# Designing a minibinder against L-dopachrome isomerase

The chosen site on L-dopachrome isomerase, from Protostomia, posed a problem of mixed chemistry. Aromatic and aliphatic side chains lay among hydroxyls, a lysine and exposed backbone, so a binder had to cover greasy surface without leaving polar groups stranded. Every structure and outcome here was computed, and none rests on a binding measurement.

Target sequence: MPHFRLETNVSKSKVTPEILKKISAAVAKTLGKPESYVVVTIVPDQLMHWDGDDKPCGTATLMSIGSLGVEQNKKHAAVLYPLLKKELGIPDDRLYITFSDQSSSNVGYSGTTFQTILG

Starting binder, 68 residues: QSLEEMYALLREFRHDPEVAREYLRQMAAQGFPNPKELAEIAEGYSDDDAIFAAWKILRRLIREAEAQ

Computed backbone of the complex, before any changes:
Amino acid sequence: MPHFRLETNVSKSKVTPEILKKISAAVAKTLGKPESYVVVTIVPDQLMHWDGDDKPCGTATLMSIGSLGVEQNKKHAAVLYPLLKKELGIPDDRLYITFSDQSSSNVGYSGTTFQTILG
Amino acid sequence: QSLEEMYALLREFRHDPEVAREYLRQMAAQGFPNPKELAEIAEGYSDDDAIFAAWKILRRLIREAEAQ
């Protein structure tokens, strides 16, 4: 049920399946969820404006049903920002990550919701 | 196992997470695909994570039985 989505002006040529796998593993580990539950989406080549220049930047969302919170999000950020800088060249001061904690009623799967699945 | 029993079991997972964990242990022991992952989820993850893993397996089996 976790989803990591990044929109960035970084070129598609720099986004590889290997990078998606690294992000997937890091998301699973920091959330404490099975990696098989994780979806990673990178949307490259976006027209973006940040402080009047064209340097690498991005906006991202980490959505999860639970495993998010004041202290947990600090831990997740400490994992994700260095990884995205290393793999995609996005500086940590040119990236917003939104942590979206969803109730089980707000996430659908297989024609139903996680409220029905999980109780 | 009848469809009626399978649906009853599916509903039980969210009411008693240990039922879901035991189902995962049984599926892992029977050699269901990815038995190492199932065993890990049965013991090392949250109740919700165990419920979802068990739900996916049983829901798939229900759909297969309904298609016959």

The binder's fourth helix supplied most of the contacts, facing the target's Tyr37, Tyr109 and C-terminal stretch. Its third helix and the following loop met target residues 32 to 36, while its first helix reached the target's tail. In each round, a script made replacements in the best design so far, called the reference.

## The target's tail and the Gly32–Pro34 loop

Round 1 combined p.Arg14Lys, p.Pro33Gly and p.Tyr45Phe, and was predicted to boost binding. Binder Lys14 kept the arginine's contacts with target Leu118 and Gly119 and added a hydrogen bond to the Thr116 backbone. Phe45 covered target Gly32, Lys33 and Pro34 as the tyrosine had, and binder position 33 had no steady contact before or after. The new hydrogen bond was a plausible cause, although no replacement was isolated. All three entered the reference.

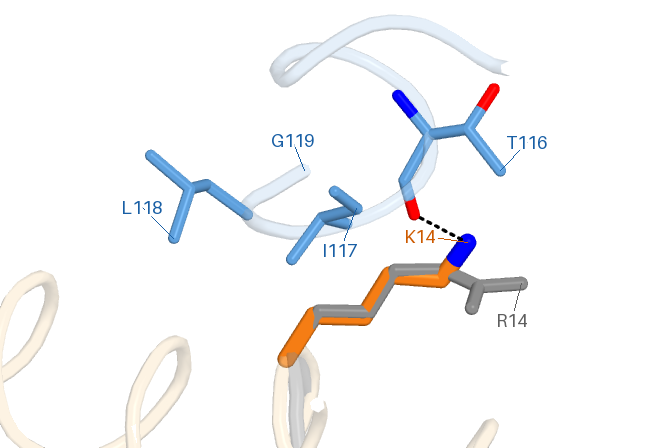
The p.Arg14Lys replacement beside target Thr116 to Gly119, with the old side chain gray, the new one orange and the target's residues blue. The close-ups each come from a single predicted structure, whose polar contacts are dashed; only those that persist from model to model count as bonds in the text.

With p.Phe45Gly, p.Ala53Gly and p.Arg59Met in round 2, predicted binding was essentially unchanged. Gly45 gave up the ring's loop contacts, Gly53 kept its backbone hydrogen bond to target Tyr37, and position 59 remained out of contact. Meanwhile, binder Glu37 gained contacts with target Pro34 and the Ser36 backbone, and binder Lys56 reached Tyr37. Gains may have offset losses, and the reference stayed.

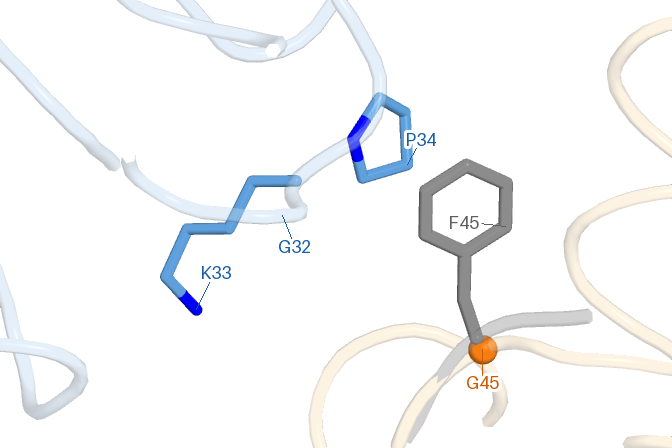
The p.Phe45Gly replacement beside target Gly32, Lys33 and Pro34.

Round 3 tried p.Lys14Trp alone, which was predicted to weaken binding. The indole touched target Ile117 but lost the Thr116 hydrogen bond and the contacts with Leu118 and Gly119. A flexible chain ending in an amine apparently suited this tail better than a rigid ring.

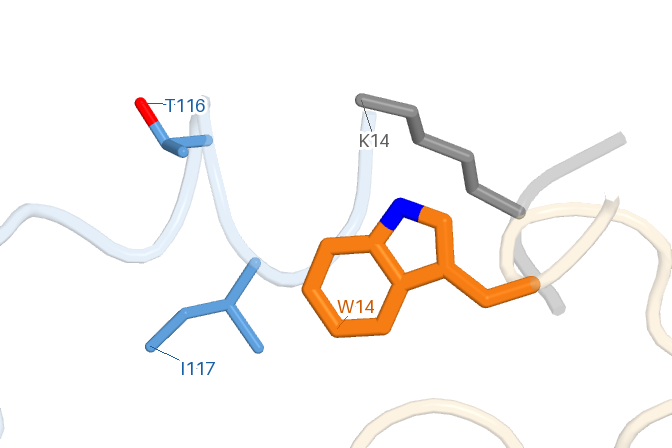
The p.Lys14Trp replacement near target Thr116 and Ile117, with the old binder laid onto the new pose.

## The aromatic patch and its edges

Round 4 brought p.Ile41Thr, p.Phe45Val and p.Trp55Phe, and was far inferior by the score. The complex could not be modelled reliably. In the reference, binder Ile41 and Phe45 both leaned on target Pro34, while Trp55 spanned Tyr109, Ser110, Thr112 and Ile117. Shrinking all three probably removed too much nonpolar surface.

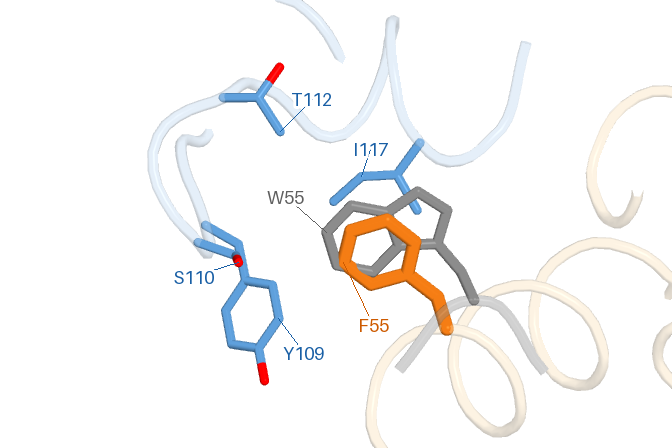
The p.Trp55Phe replacement with target Tyr109, Ser110, Thr112 and Ile117.

Predicted binding was also much weaker in round 5, with p.Glu37Asp, p.Phe52Arg and p.Arg63Leu. No dependable pose emerged. Binder Phe52 had sat among target Tyr37, Tyr109 and Phe114, where a charge might be costly to bury. However, the hydrogen bonds from binder Glu37 to target Ser36 and from Arg63 to Ser110 were also at stake.

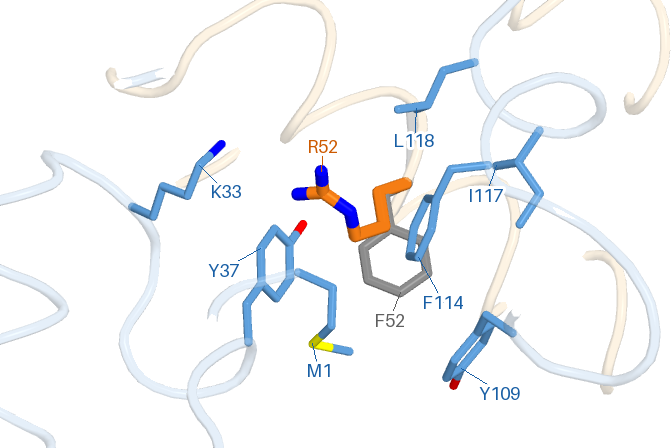
The p.Phe52Arg replacement near target Tyr37, Tyr109 and Phe114, with the variant laid onto the earlier design's pose.

In round 6, p.Lys14Ser, p.Glu37Ala and p.Phe45Leu were predicted to diminish binding sharply. The binder's placement became uncertain. Serine was probably too short to reach the target's Thr116 backbone, alanine had no side-chain acceptor for Ser36, and leucine offered the loop no flat ring.

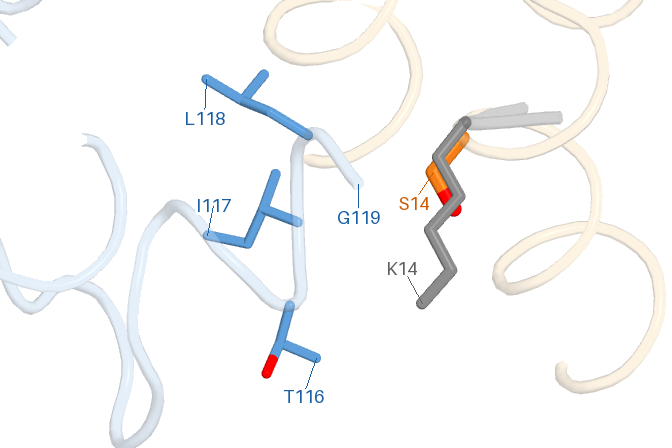
The p.Lys14Ser replacement beside target Thr116 to Gly119.

Round 7 introduced p.Ile51Arg, and the design was predicted to bind worse. The arginine still touched target Leu118, as the isoleucine had, but binder Lys14 lost its own contact with that leucine. A long, positively charged side chain may have crowded or repelled the lysine.

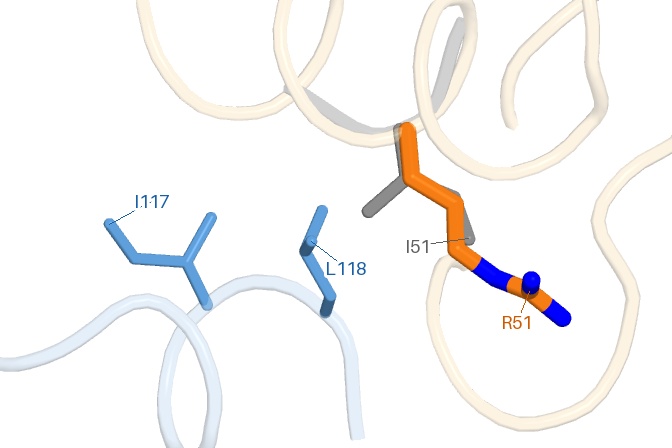
The p.Ile51Arg replacement with target Ile117 and Leu118.

## The polar rim and the supporting helices

The round 8 set, p.Gln1Met, p.Glu4Pro and p.Glu37Asn, was markedly inferior by the score. Binder Asn37 only grazed target Ser36, to which the longer glutamate had hydrogen-bonded. Binder positions 1 and 4 made no steady target contact in either design, although proline could have disturbed the first helix.

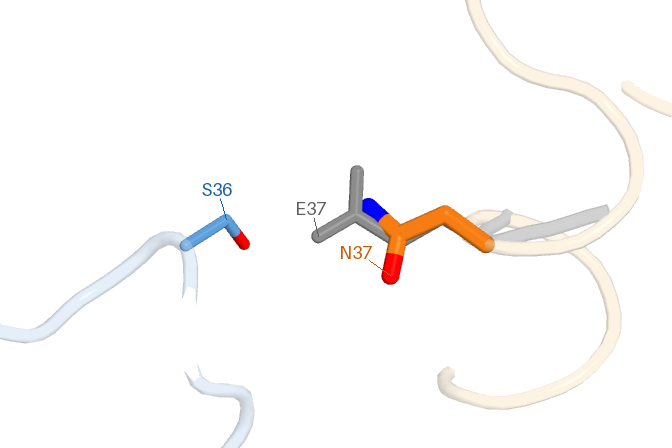
The p.Glu37Asn replacement beside target Ser36.

Round 9, p.Ile57Val, left predicted binding about the same. Neither side chain made steady contact with the target, and the fourth helix seemed to tolerate losing a methyl group. The replacement was not kept.

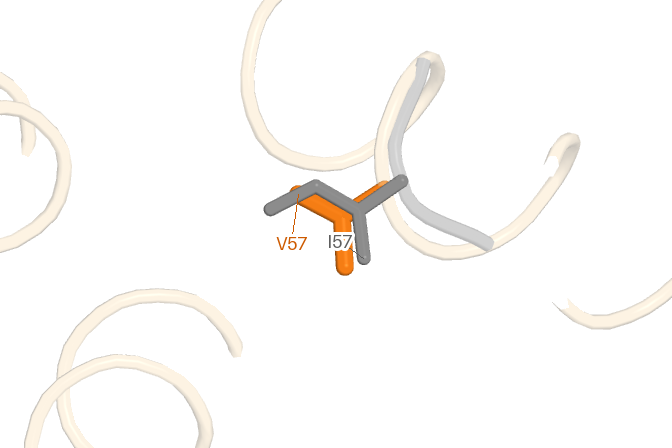
The p.Ile57Val replacement, with no target residue near enough to draw.

Together, p.Lys14Ala, p.Ala53Ser and p.Arg63Ala were predicted to weaken binding greatly in round 10. No convincing arrangement of the complex was found. The alanines removed side chains that had hydrogen-bonded to target Thr116 and Ser110, while serine added an atom where the binder's backbone met target Tyr37. Their separate effects could not be resolved.

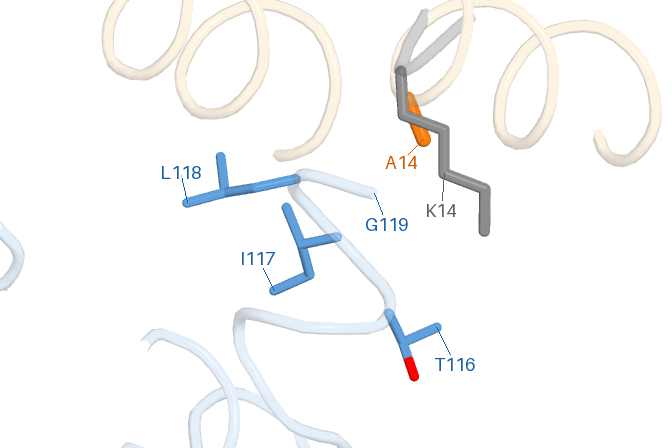
The p.Lys14Ala replacement beside target Thr116 to Gly119.

Round 11 joined p.Arg11Glu, p.Glu37Asn and p.Leu61Phe, and predicted binding was weaker. Binder positions 11 and 61 stayed clear of the target, and Asn37 again merely brushed Ser36. The shared loss with round 8 suggested that glutamate's reach mattered, although the companion replacements differed, and so did the size of the drop.

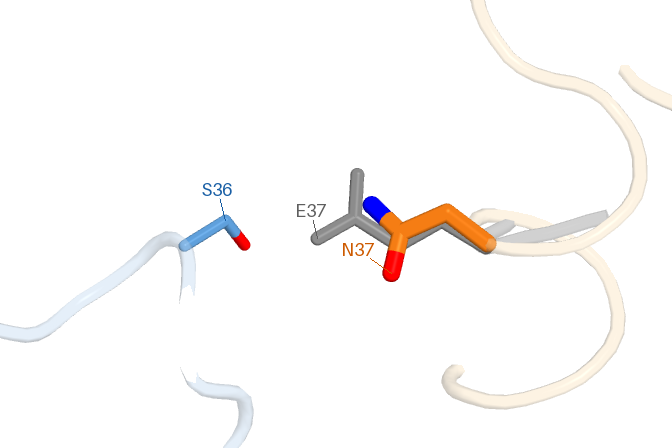
The p.Glu37Asn replacement and the target's Ser36.

For round 12, p.Glu37Asp, p.Ile41Ser and p.Ala53Pro gave a design predicted to bind far worse. Its pose was too uncertain to read. Aspartate shortened the reach toward target Ser36, serine removed greasy cover from Pro34, and proline probably distorted the helix next to Tyr37.

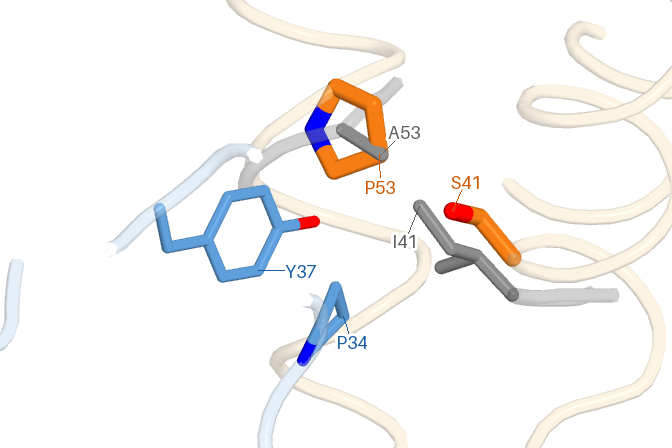
The p.Ala53Pro and p.Ile41Ser replacements near target Pro34 and Tyr37.

## The face of the fourth helix

Round 13 isolated p.Trp55Phe, which was predicted to diminish binding. Phenylalanine retained target Tyr109, Ser110 and Ile117 but lost Thr112, suggesting that the full width of the indole was useful. The drop was smaller than in round 4, so the replacements at binder positions 41 and 45 had probably contributed there.

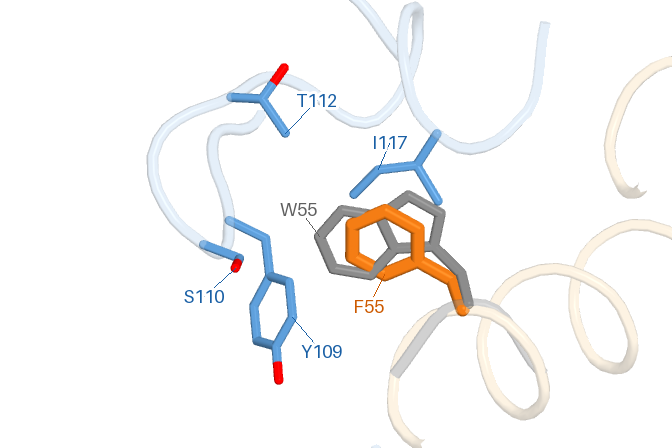
The p.Trp55Phe replacement against target Tyr109, Ser110, Thr112 and Ile117.

The combination of p.Glu37Asp, p.Asp49Ile and p.Phe52Gln in round 14 was greatly inferior by the score. It yielded no trustworthy binding mode. Binder Asp49 had formed a salt bridge with target Lys33, touched Pro34 and Tyr37, and made a backbone hydrogen bond to Tyr37. Isoleucine could not supply that charge, and glutamine put a polar amide where a ring had met the target's aromatics.

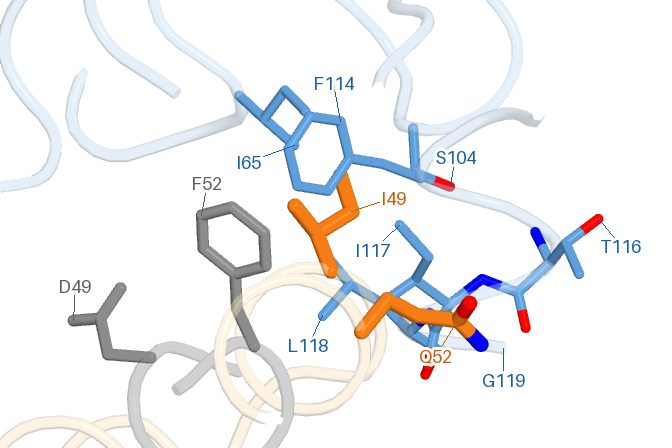
The p.Asp49Ile and p.Phe52Gln replacements near target Phe114, Ile117 and Leu118, with the variant laid onto the earlier design's pose.

Round 15 made p.Asp48Trp, p.Phe52Leu and p.Lys56Ile, and predicted binding was far weaker. Binder Trp48 added target Met1, Ile65 and Phe114 to the aspartate's contact with Leu118, and Ile56 kept Tyr109. However, Leu52 lost Tyr109, binder Lys14 lost Gly119, and Trp55 lost Thr112. The new bulk may have shifted the helix, and its extra contacts did not rescue the combination.

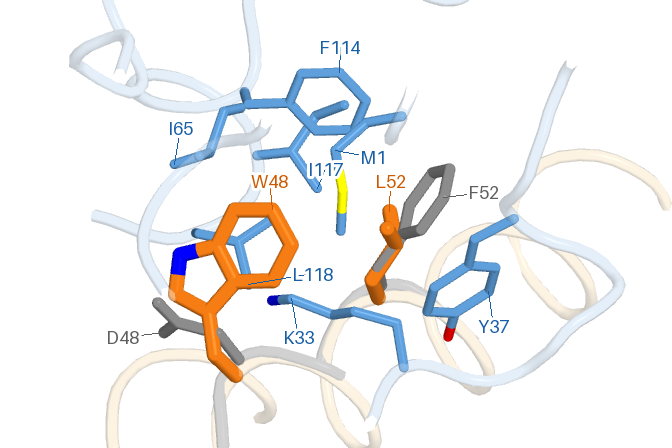
The p.Phe52Leu and p.Asp48Trp replacements among target residues including Met1, Tyr37, Ile65, Phe114 and Leu118.

## Around Pro34, Tyr37 and Ser110

In round 16, p.Phe45Tyr, p.Ala53Val and p.Trp55Ser were predicted to weaken binding severely. The binder had no well-defined position. Tyr45 had been compatible with the starting interface, so suspicion fell mainly on the loss of the broad indole and on a branched valine beside target Tyr37.

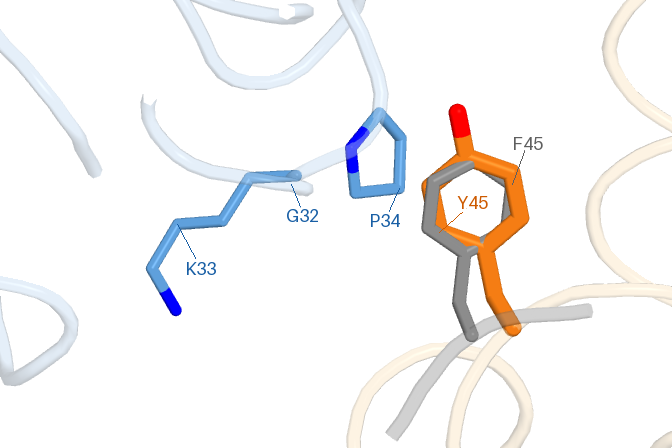
The p.Phe45Tyr replacement beside target Gly32, Lys33 and Pro34.

On its own, p.Phe45Trp was predicted to bind much worse in round 17. The indole touched target Gly32, Lys33 and Pro34 just as phenylalanine had, so the contacts did not explain the drop. Since glycine had been tolerated in round 2, excess bulk was one possible cause.

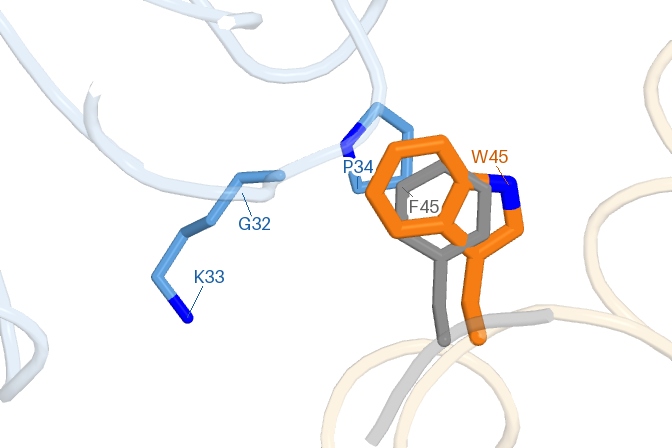
The p.Phe45Trp replacement against target Gly32, Lys33 and Pro34.

Round 18 tested p.Arg63Tyr, which was roughly level by the score. Tyrosine made no steady target contact, abandoning the arginine's hydrogen bonds to the side chain and backbone of Ser110. Those peripheral bonds apparently contributed little, perhaps because water competed for them. The reference kept Arg63.

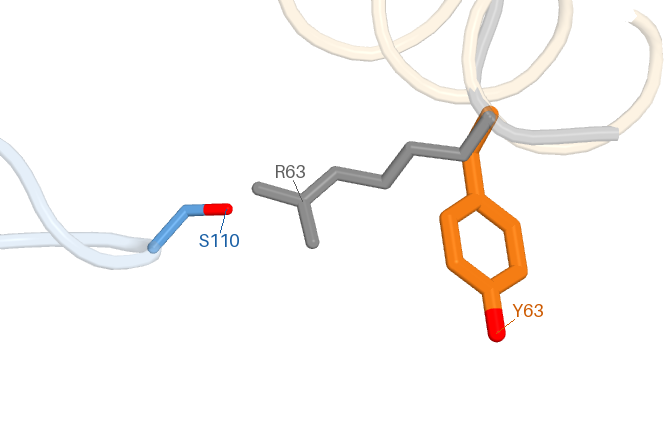
The p.Arg63Tyr replacement near target Ser110.

Round 19 made p.Ala53Gly alone, and it was predicted to strengthen binding. The backbone hydrogen bond to target Tyr37 persisted, and binder Lys56 gained contact with that tyrosine, as in round 2. Glycine usually destabilizes a helix, but removing the methyl probably let this one settle closer to the ring. That benefit may have masked the loss of Phe45 in round 2. This design became the reference.

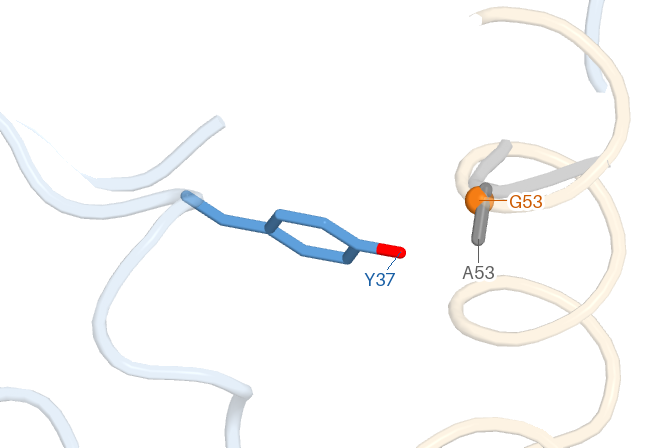
The p.Ala53Gly replacement beside target Tyr37.

## What the target wants from a binder

The best design overall came from round 19. It carried p.Arg14Lys, p.Pro33Gly, p.Tyr45Phe and p.Ala53Gly, and was predicted to bind better than the start, with a confidently modelled interface.

Final binder: QSLEEMYALLREFKHDPEVAREYLRQMAAQGFGNPKELAEIAEGFSDDDAIFGAWKILRRLIREAEAQ

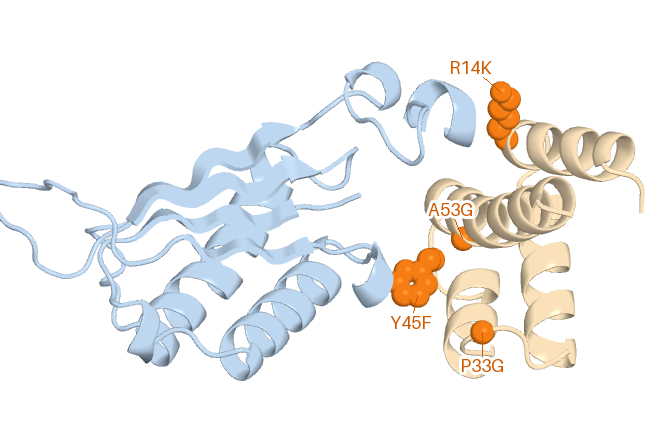
The whole final complex, with the target pale blue, the binder pale orange and the side chains that differ from the start as orange spheres.

The predictions favored a helix lying close against the target's aromatic patch, with Phe52 among Tyr37, Tyr109 and Phe114, a full-width Trp55 reaching Thr112, and glycine at binder position 53 leaving room for Tyr37. At the target's tail, they favored a flexible Lys14 hydrogen-bonded to the backbone and a nonpolar Ile51 against Leu118.

Along target residues 32 to 36, the preferred designs used binder Ile41 and Phe45 to cover Pro34, Asp49 to pair with Lys33, and Glu37 to reach Ser36. Support for these residues, and for Phe52, came mostly from combined replacements and was less certain. Binder positions 57 and 63 each tolerated a change.

The clearest things to avoid were tryptophan at binder position 14 or 45, arginine at 51 and a smaller ring at 55. Shorter side chains at 37, nonaromatic ones at 52 and anything larger than alanine at 53 appeared only in combinations predicted to bind worse.